# Minibinder mutations against a glycosyltransferase family 2 protein

A loop cysteine, accompanied by isoleucine and methionine side chains, marked a hydrophobic patch on the target, a glycosyltransferase family 2 protein from Roseobacteraceae. All structures and outcomes here came from model predictions, and none was measured.

Target: MTVPATDNTVSMNIVGAVRNGGSALKETIHRIEDLSKRVGQYSVIIATNDNTDDTDQTLSEYAKRCAEVQIIRLDGVISGISERVERITAARNSILETLEKNGRDNHLTLMLDLDGPNICLNPEAVLAAAKRSDVQWEAVFANSRPAYYDLYALRCRGWCEQDVWQAIHNARKPLFGRQKWRRNLLKTMIHDRQFHIPEDCQLIPVDSAFAGAGLYKTQALRGLRYKCRDEENRLVCEHVLFHQEMRTRGARLYIDPALMTIAPQEHLGEGSGAPFPPNLQNLSSGAT

Starting binder (88 residues): MKSYKKINLTEKEFKKFLKLAKKAKKEYKKTGSWEAYDKLIAFLMELGKKKTFTSKQSKAFAQLFTLARDYLNSDEDNLEEELKDFLK

This is the structural model for those sequences.
Amino acid sequence: MTVPATDNTVSMNIVGAVRNGGSALKETIHRIEDLSKRVGQYSVIIATNDNTDDTDQTLSEYAKRCAEVQIIRLDGVISGISERVERITAARNSILETLEKNGRDNHLTLMLDLDGPNICLNPEAVLAAAKRSDVQWEAVFANSRPAYYDLYALRCRGWCEQDVWQAIHNARKPLFGRQKWRRNLLKTMIHDRQFHIPEDCQLIPVDSAFAGAGLYKTQALRGLRYKCRDEENRLVCEHVLFHQEMRTRGARLYIDPALMTIAPQEHLGEGSGAPFPPNLQNLSSGAT
Amino acid sequence: MKSYKKINLTEKEFKKFLKLAKKAKKEYKKTGSWEAYDKLIAFLMELGKKKTFTSKQSKAFAQLFTLARDYLNSDEDNLEEELKDFLK
């Protein structure tokens, strides 16, 4: 039996926002602690607000036992913001501001959802992504099991090219039978496209993705902020606009099928988990 | 049909899930160690790689991760009751 080695060449900011993380937060922290033992230098930055469960206690205990942990408390600061995506945007931006103020330039930044998707975070997969040098990448994003769930953050040619939330909102409603109609709309617009992506597939080029985890080159994040409203003031997933700005600066973004999260069950439905289509497996421009 | 077949598990796999979940909770509550729980999670991840699931089975399989996590942290010894409700 071998003890996993620390890779002294990898430096990483491990960051995320959480509200009412419950037991999933405890499990995710355990995974973060396992990853932390494998990197040469790290910091952990967690933004939180207005918790009503044991999240504050969990985070306080974590920060007490680990000097590299910094907690950003936004209690009362963002609670007056009515839209959830706007609150998340503010929390993610507080993390970016803190990274810039700290002045510590760990080479990589791992952004994680802390309320469920990363209960299986695998240090070997993260380190493999971190050390990938056969393609230029500025960010790689997670795959999910049992199905790729996160079409809200996804923009990928041939797979999801539009904002599914805006498309659902704008769909013409029938005069009656609206429950059946909405069920079918969710199936065709979302669930049928939540594919099972084999973990041994090549990197999938995207304009945006997330699915609970994103590994970024920290230098590619400098000066960027999340936004959740487009030019027409419509709500958009904050990752989409953030990744759009990254791409304007030349960033190359991919799903790494080996980097795995667990899909929240409430995001899945009838149709989820269909085999990943062969035509999408060939999206790369000839690189393997 | 037996409840574990609803999530595409064999009887042996289901019994292993129960055994690992109970061992994980006992170890975690007694010593704070995650070792048995990590084996449970690895077991579920290997099942997810090997099996082909229908859409309903996929959702139910994802719920096993939630159940394992909640059971680990629960003060109750109620895993069989939770599985009955979950698999109704």
């Amino acid at each position: 039996m071998t003890v996993p080695a620390t890779d002294n060449t990898v430096s990483m900011n491990i960051v995320g926002a959480v509200r009412n993380g419950g037991s999933a937060l405890k499990e995710t922290i355990h995974r973060i602690e396992d990853l932390s033992k494998r990197v040469g230098q790290y910091s952990v930055i967690i933004a939180t607000n207005d918790n009503t469960d044991d999240t504050d206690q969990t985070l306080s205990e974590y920060a007490k036992r680990c000097a590299e942990v910094q907690i950003i408390r936004l209690d009362g600061v963002i609670s007056g913001i009515s839209e959830r995506v706007e609150r998340i945007t503010a929390a993610r931006n507080s993390i970016l501001e803190t990274l810039e103020k700290n002045g510590r330039d760990n080479h990589l930044t791992l952004m994680l959802d802390l309320d469920g998707p990363n209960i299986c975070l695998n240090p070997e997969a993260v380190l493999a992504a971190a050390k990938r040098s056969d393609v230029q990448w500025e960010a790689v994003f997670a795959n999910s099991r049992p199905a790729y769930y996160d079409l809200y953050a996804l923009r990928c040619r041939g797979w999801c090219e539009q904002d599914v939330w805006q498309a659902i909102h704008n769909a013409r409603k029938p005069l009656f039978g609206r429950q059946k109609w909405r069920r079918n709309l969710l199936k065709t617009m979302i669930h049928d496209r939540q594919f099972h992506i084999p973990e041994d597939c090549q990197l999938i080029p995207v304009d945006s993705a997330f699915a609970g985890a994103g590994l970024y080159k920290t230098q590619a994040l400098r000066g960027l902020r999340y936004k959740c409203r487009d030019e027409e003031n419509r709500l958009v997933c904050e990752h989409v606009l953030f990744h759009q700005e990254m791409r304007t600066r030349g960033a190359r973004l991919y799903i790494d099928p080996a980097l795995m999260t667990i899909a929240p069950q409430e995001h899945l439905g009838e149709g989820s988990g269909a085999p990943f289509p062969p035509n999408l497996q060939n999206l790369s421009s000839g690189a393997t | 049909m037996k409840s574990y077949k609803k999530i595409n598990l064999t009887e042996k796999e289901f019994k292993k899930f129960l055994k690992l979940a109970k061992k994980a909770k006992k170890e975690y509550k007694k010593t704070g160690s995650w070792e048995a729980y990590d084996k449970l999670i690895a077991f579920l991840m290997e099942l997810g790689k090997k099996k082909t699931f229908t859409s309903k089975q996929s959702k139910a399989f994802a719920q096993l991760f939630t159940l394992a996590r909640d059971y680990l942290n629960s003060d109750e010894d109620n895993l069989e009751e939770e599985l009955k409700d979950f698999l109704k």

Binder I41 and M45 in helix 3 and F65 in helix 4 covered that cysteine, C120, and target I119, M260 and I262. The binder also reached the target helix carrying S23, E27, H30 and R31, as well as target P146 and the stretch from Q265 onward. Each step mutated the parent, meaning the best design up to that point.

## Step 1

Y37K, A62D, R69G and D70A lowered predicted affinity, and the parent was retained. Binder Y37 in helix 3 had hydrogen-bonded to target E27, while in helix 4, R69 had bonded to target S23 and A62 had rested on target P146. The variant could not be placed reliably. Losing the arginine side chain or setting a carboxylate against proline may have contributed.

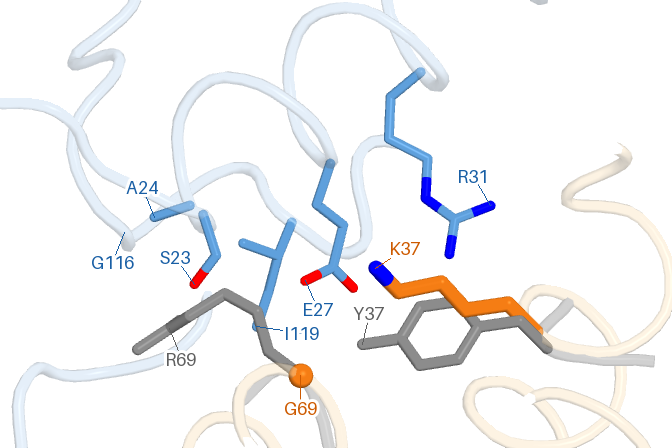
Y37K and R69G overlaid on the parent's pose near target S23 and E27, with old side chains gray, new ones orange and target residues blue. Throughout, dashed lines are the polar contacts of just the one model drawn; the text goes by what most predictions agree on, which may be fewer bonds.

## Step 2

L72F left predicted affinity about level and was not adopted. In binder helix 4, the leucine had made no consistent target contact, and the phenylalanine only grazed target E27. The position seemed too peripheral for a larger hydrophobic group to add much.

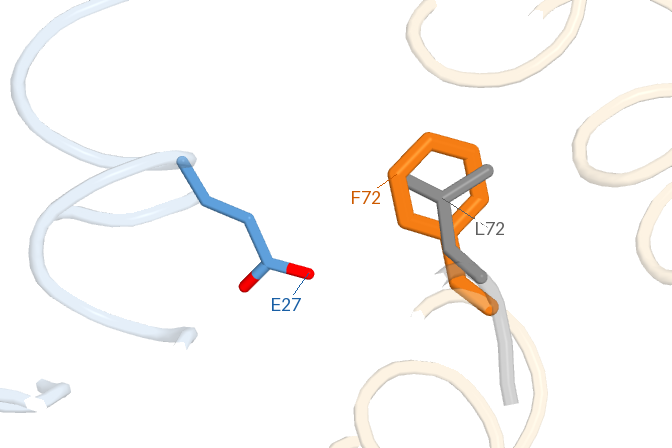
L72F shown with target E27.

## Step 3

I41L, M45I, K59M and A62Q were predicted to impair binding and were dropped. Binder I41 and M45 had both lain against target C120, and binder A62 against target P146. No dependable binding mode emerged. Although positions 41 and 45 stayed hydrophobic, altered branching may have spoiled their fit, or glutamine may have been too long at 62.

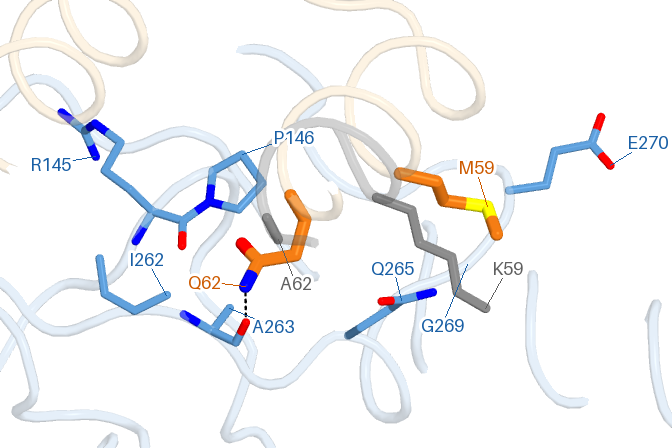
A62Q and K59M with target P146, I262 and Q265.

## Step 4

With D38N, I41R, S58T and Q63R, the design was less likely to bind, by the model, so the parent stood. The new contacts were uncertain. D38N removed the charge behind a salt bridge to target R31, and I41R introduced a charge where isoleucine had covered target C120. Either was a plausible cost.

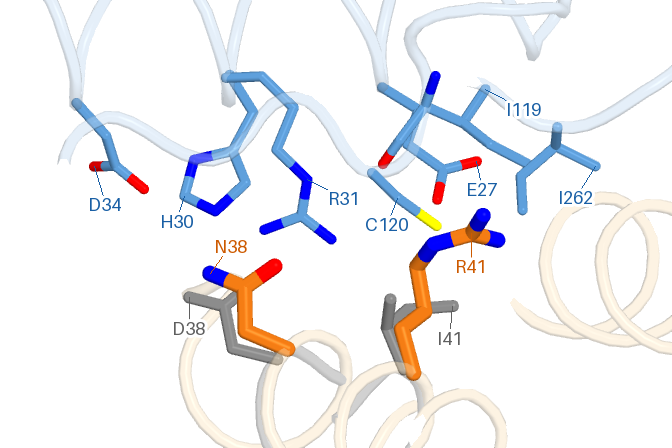
I41R and D38N superimposed on the parent's pose beside target H30, R31 and C120.

## Step 5

W34R, T52L, S55G and R69Y were predicted to improve binding greatly, and all four passed into the new parent.

Three lay in binder loops. Where tryptophan had leaned on target K26, E27 and H30, binder R34 formed a salt bridge with E27, despite the nearby positive charge of target R31. Binder L52 laid a hydrophobic side chain on target H196 and P275, whereas threonine had held no lasting contact. Binder S55 had bonded to the backbone of target G271; glycine instead made main-chain hydrogen bonds with target E270 and S272.

In helix 4, R69Y gave up a hydrogen bond to target S23 and set a ring against S23 and E27. Elsewhere, the backbone of binder G48 gained a bond to target R145, while binder Y37 and D38 lost theirs to target E27 and H30. No single mutation could be credited.

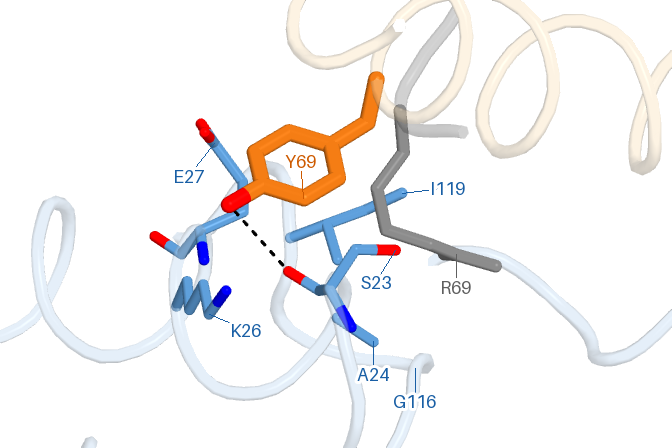
R69Y beside target S23, A24 and E27.

## Step 6

A62V alone made predicted affinity much lower and was rejected. In this parent, the helix 4 alanine touched target Q265. Valine met target P146 instead, and binder Q63 gained a hydrogen bond to Q265. These contacts did not explain so large a loss, though a β-branched side chain may have kept the helix from seating closely.

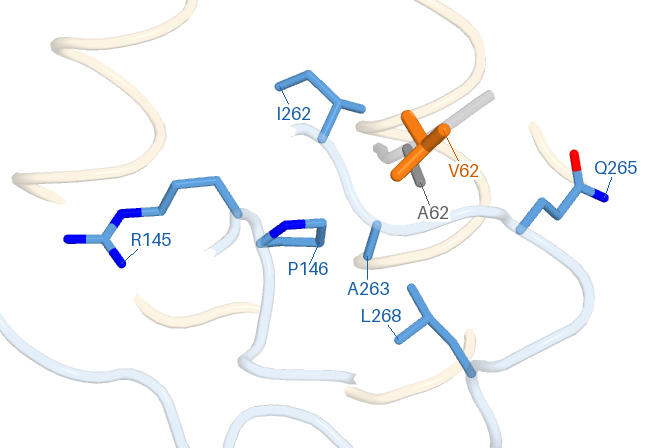
A62V among target P146, I262 and Q265.

## Step 7

K49L, K59R, F61Y and A62L made binding far less likely, by the model, and were discarded. Binder K49 had formed a salt bridge with target E199, and binder K59 had hydrogen-bonded to the backbone of target Q265 and L268. The variant's position was unresolved, but leucine could not have kept the salt bridge, and added bulk at 62 echoed step 6.

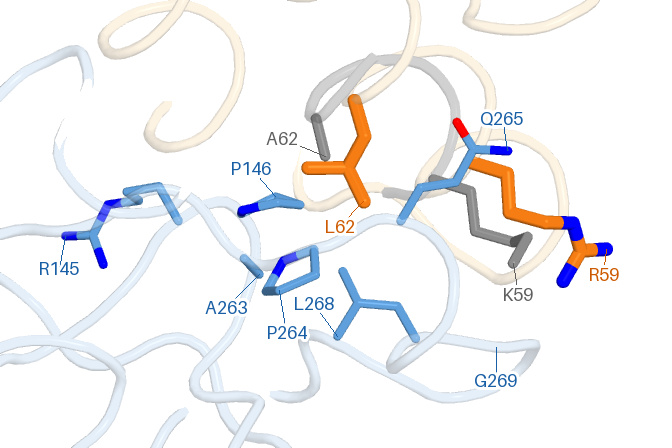
A62L and K59R with target P146, Q265 and L268.

## Step 8

G55R was predicted to impair binding severely, so glycine stayed. This binder loop residue had paired its backbone with target E270 and S272, and with arginine the model found no convincing complex. Glycine probably allowed a close approach or a backbone shape that a large side chain hindered.

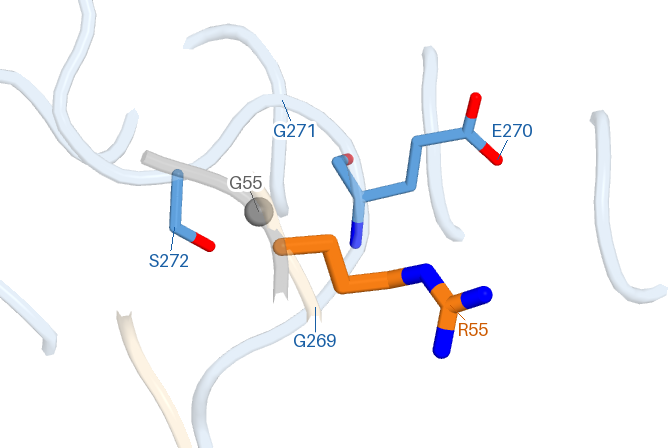
G55R with the target loop from G269 to S272.

## Step 9

Predicted affinity fell steeply with I41Y, K59R, F61L and A62W, and none was kept. Large rings replaced the binder isoleucine on target C120 and the alanine on target Q265, while position 61 lost the ring that had met target P146. Crowding was a reasonable guess, with no trustworthy structure to confirm it.

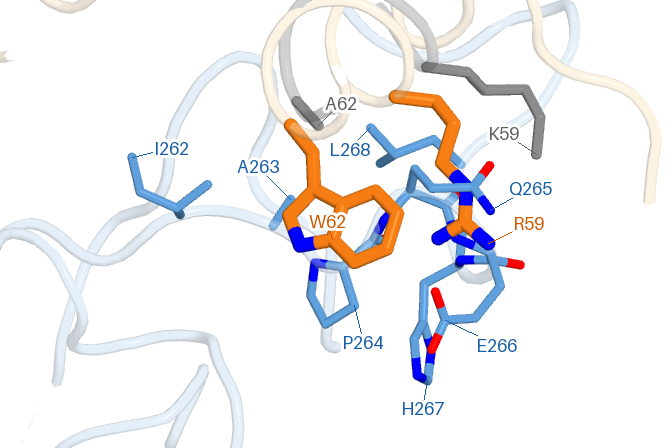
A62W and K59R overlaid on the parent's pose near target I262, Q265 and L268.

## Step 10

D38W, T54Y, G55H and A62S gave much lower predicted affinity, leaving the parent in place. The binder adopted a different pose. Position 38 exchanged its salt bridge with target R31 for tryptophan packing around target I119 and I262, and loop positions 54 and 55 left target E270, S272 and G273. The new hydrophobic contact apparently did not make up for what was lost.

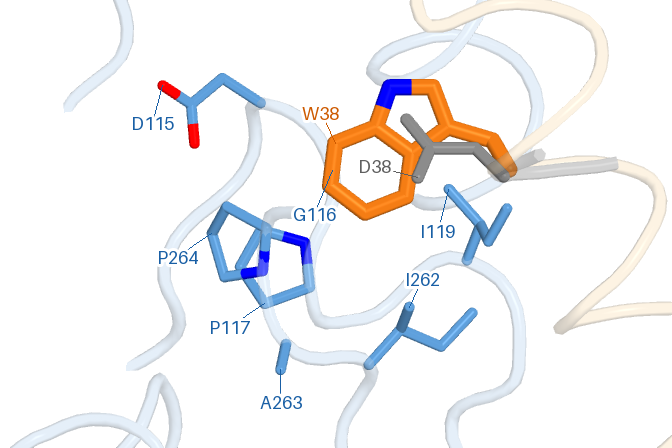
D38W near target I119, I262 and P264, with the parent superimposed on the new pose.

## Step 11

R34Q, A62M, F65D and Y69V were predicted to weaken binding greatly and were set aside. The model could not settle on a placement. Likely costs included the loss of binder R34's salt bridge to target E27, another enlargement at 62, and an aspartate where binder F65 had covered the nonpolar target residues C120 and I262.

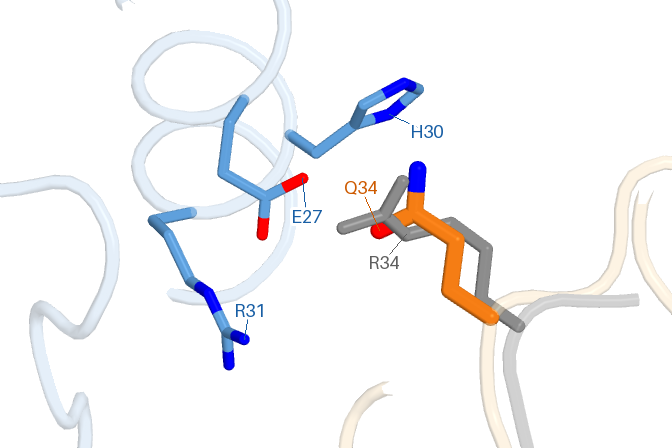
R34Q mapped onto the parent's pose beside target E27, H30 and R31.

## Step 12

After M45S, K49M, F61Y and Y69N, the model rated binding much less likely, and the parent remained. Binder M45 had covered target C120 and M260, and binder Y69 had lain along target S23 and E27. Their smaller, polar replacements presumably sacrificed packing, although the variant's contacts could not be established.

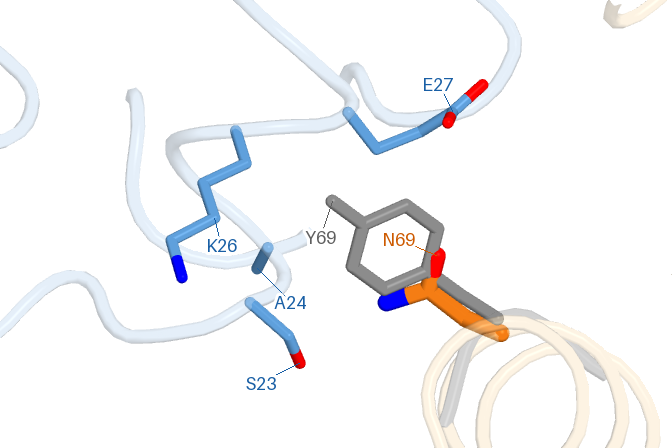
Y69N overlaid on the parent's pose near target S23 and E27.

## Step 13

N73Y made predicted affinity much higher and was carried forward. The asparagine in binder helix 4 had no stable partner in the parent. Tyrosine reached far enough to rest against target K26 and hydrogen-bond to target E27. As the only mutation, it accounted for the gain, probably because its ring and hydroxyl offered both packing and polar bonding to this charged helix.

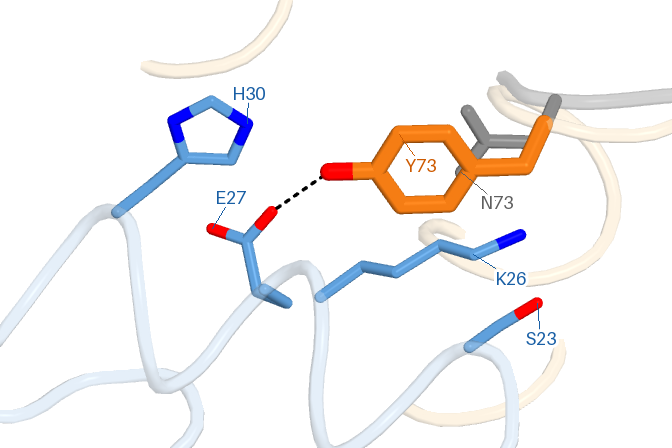
N73Y beside target K26, E27 and H30.

## Step 14

G48A, K49N, S58A and D70E were predicted to improve binding, and this variant became the parent. In binder helix 3, A48 preserved glycine's backbone hydrogen bonds to target R145 and H196 and added packing against R145. Binder N49 traded the salt bridge with target E199 for a hydrogen bond to R145, which binder M45 now touched too.

In helix 4, position 58 loosened its contact with target P146, and position 70 no longer brushed target S23. Binder Y73 left target K26 and gained a bond to target H30. Closer engagement of R145 was a plausible cause, but no mutation was tested alone.

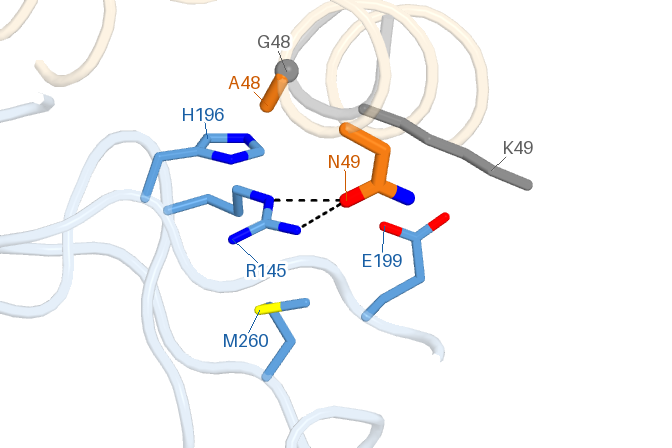
K49N and G48A with target R145, H196 and E199.

## Step 15

E35G, M45I, A58D and K59E sharply reduced predicted affinity and were not retained. The pose shifted, although binder I45 still touched target R145 and M260. Binder K59 had donated hydrogen bonds to the backbone of target Q265 and L268. Glutamate could not do so and made no persistent contact, which may have released this part of helix 4.

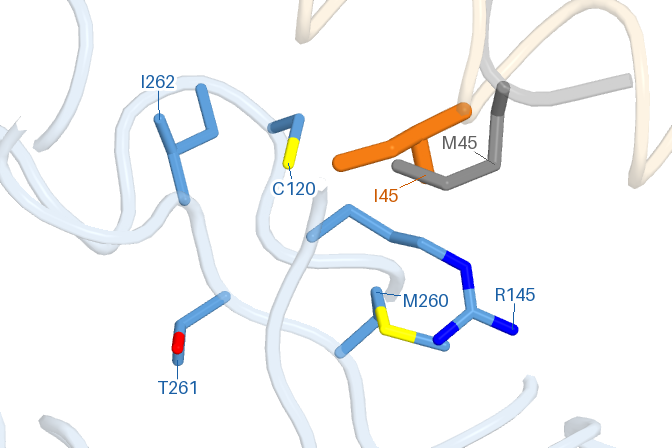
M45I among target C120, R145 and M260.

## Step 16

With Y37H, A48E, F53V and Y69R, binding was far less likely, by the model, and the parent was kept. Binder E48 gained a salt bridge to target R145, and binder R69 a hydrogen bond to target S23. However, binder H37 only skimmed target E27, where tyrosine had packed, and binder M45, N49 and L52 lost packing on target M260, E199 and H196, respectively. These scattered losses seemed to outweigh the new polar bonds.

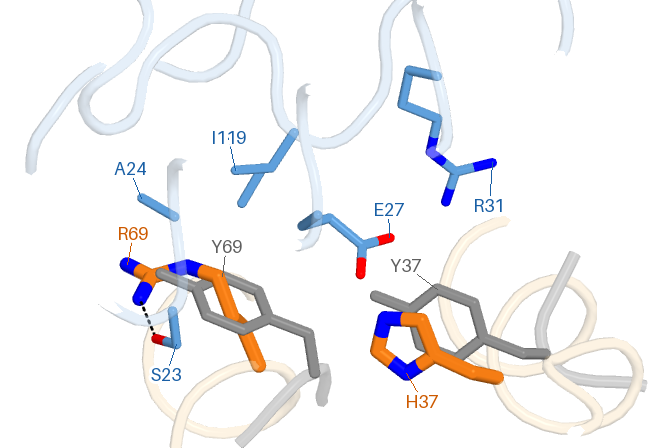
Y69R and Y37H near target S23, E27 and R31.

## Step 17

K5E, K51F, A58R and Q63K were predicted to impair binding and were left out. Binder positions 51 and 58 had made only glancing contacts. F51 now lay on target H196, A274 and P275, and R58 bonded to the backbone of target S272 and G273. Meanwhile, binder L52 lost H196 and P275, and binder T54 lost G273, suggesting that the new side chains displaced their neighbours.

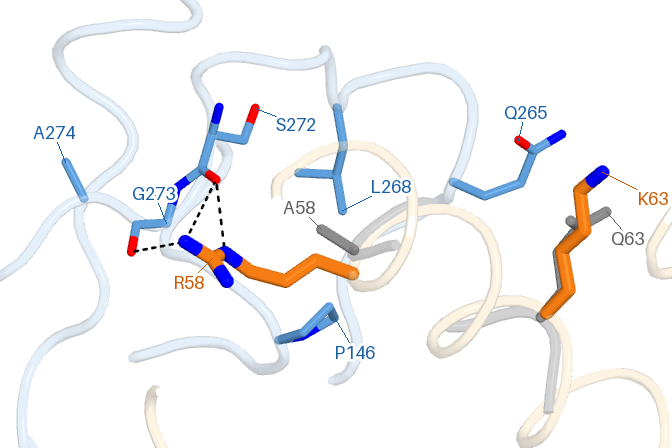
A58R and Q63K with target P146, Q265, S272 and G273.

## Final design

The best design came from step 14 and had much higher predicted affinity than the start, with a confidently modelled interface. It carried W34R, G48A, K49N, T52L, S55G, S58A, R69Y, D70E and N73Y.

Final sequence: MKSYKKINLTEKEFKKFLKLAKKAKKEYKKTGSREAYDKLIAFLMELANKKLFTGKQAKAFAQLFTLAYEYLYSDEDNLEEELKDFLK

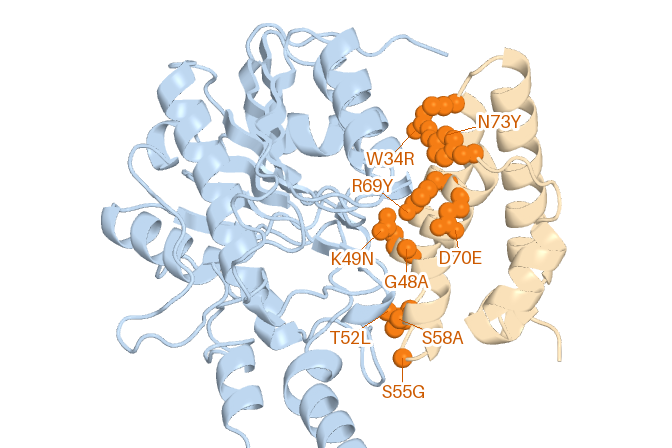
The final complex, with the target pale blue, the binder pale orange and side chains that differ from the start as orange spheres.

## What the predictions favored

Along the target helix bearing E27 and R31, the predictions favored binder tyrosines at 37, 69 and 73, with complementary charges at R34 and D38. Y73 was the only gain traced to a single mutation. Hydrophobic binder I41, M45 and F65 covered target C120, M260 and I262, while binder F53 and F61 met target P146, and binder L52 met target H196 and P275. A small A48 and a polar N49 engaged target R145, and binder G55 and K59 bonded to the target backbone between Q265 and S272.

The clearest things to avoid were larger residues in place of binder G55 or A62, each supported by a single mutation. Combined mutations also argued, less directly, against charged or small polar residues on the cysteine patch, an acid at binder position 59, and new contacts made at the expense of existing packing.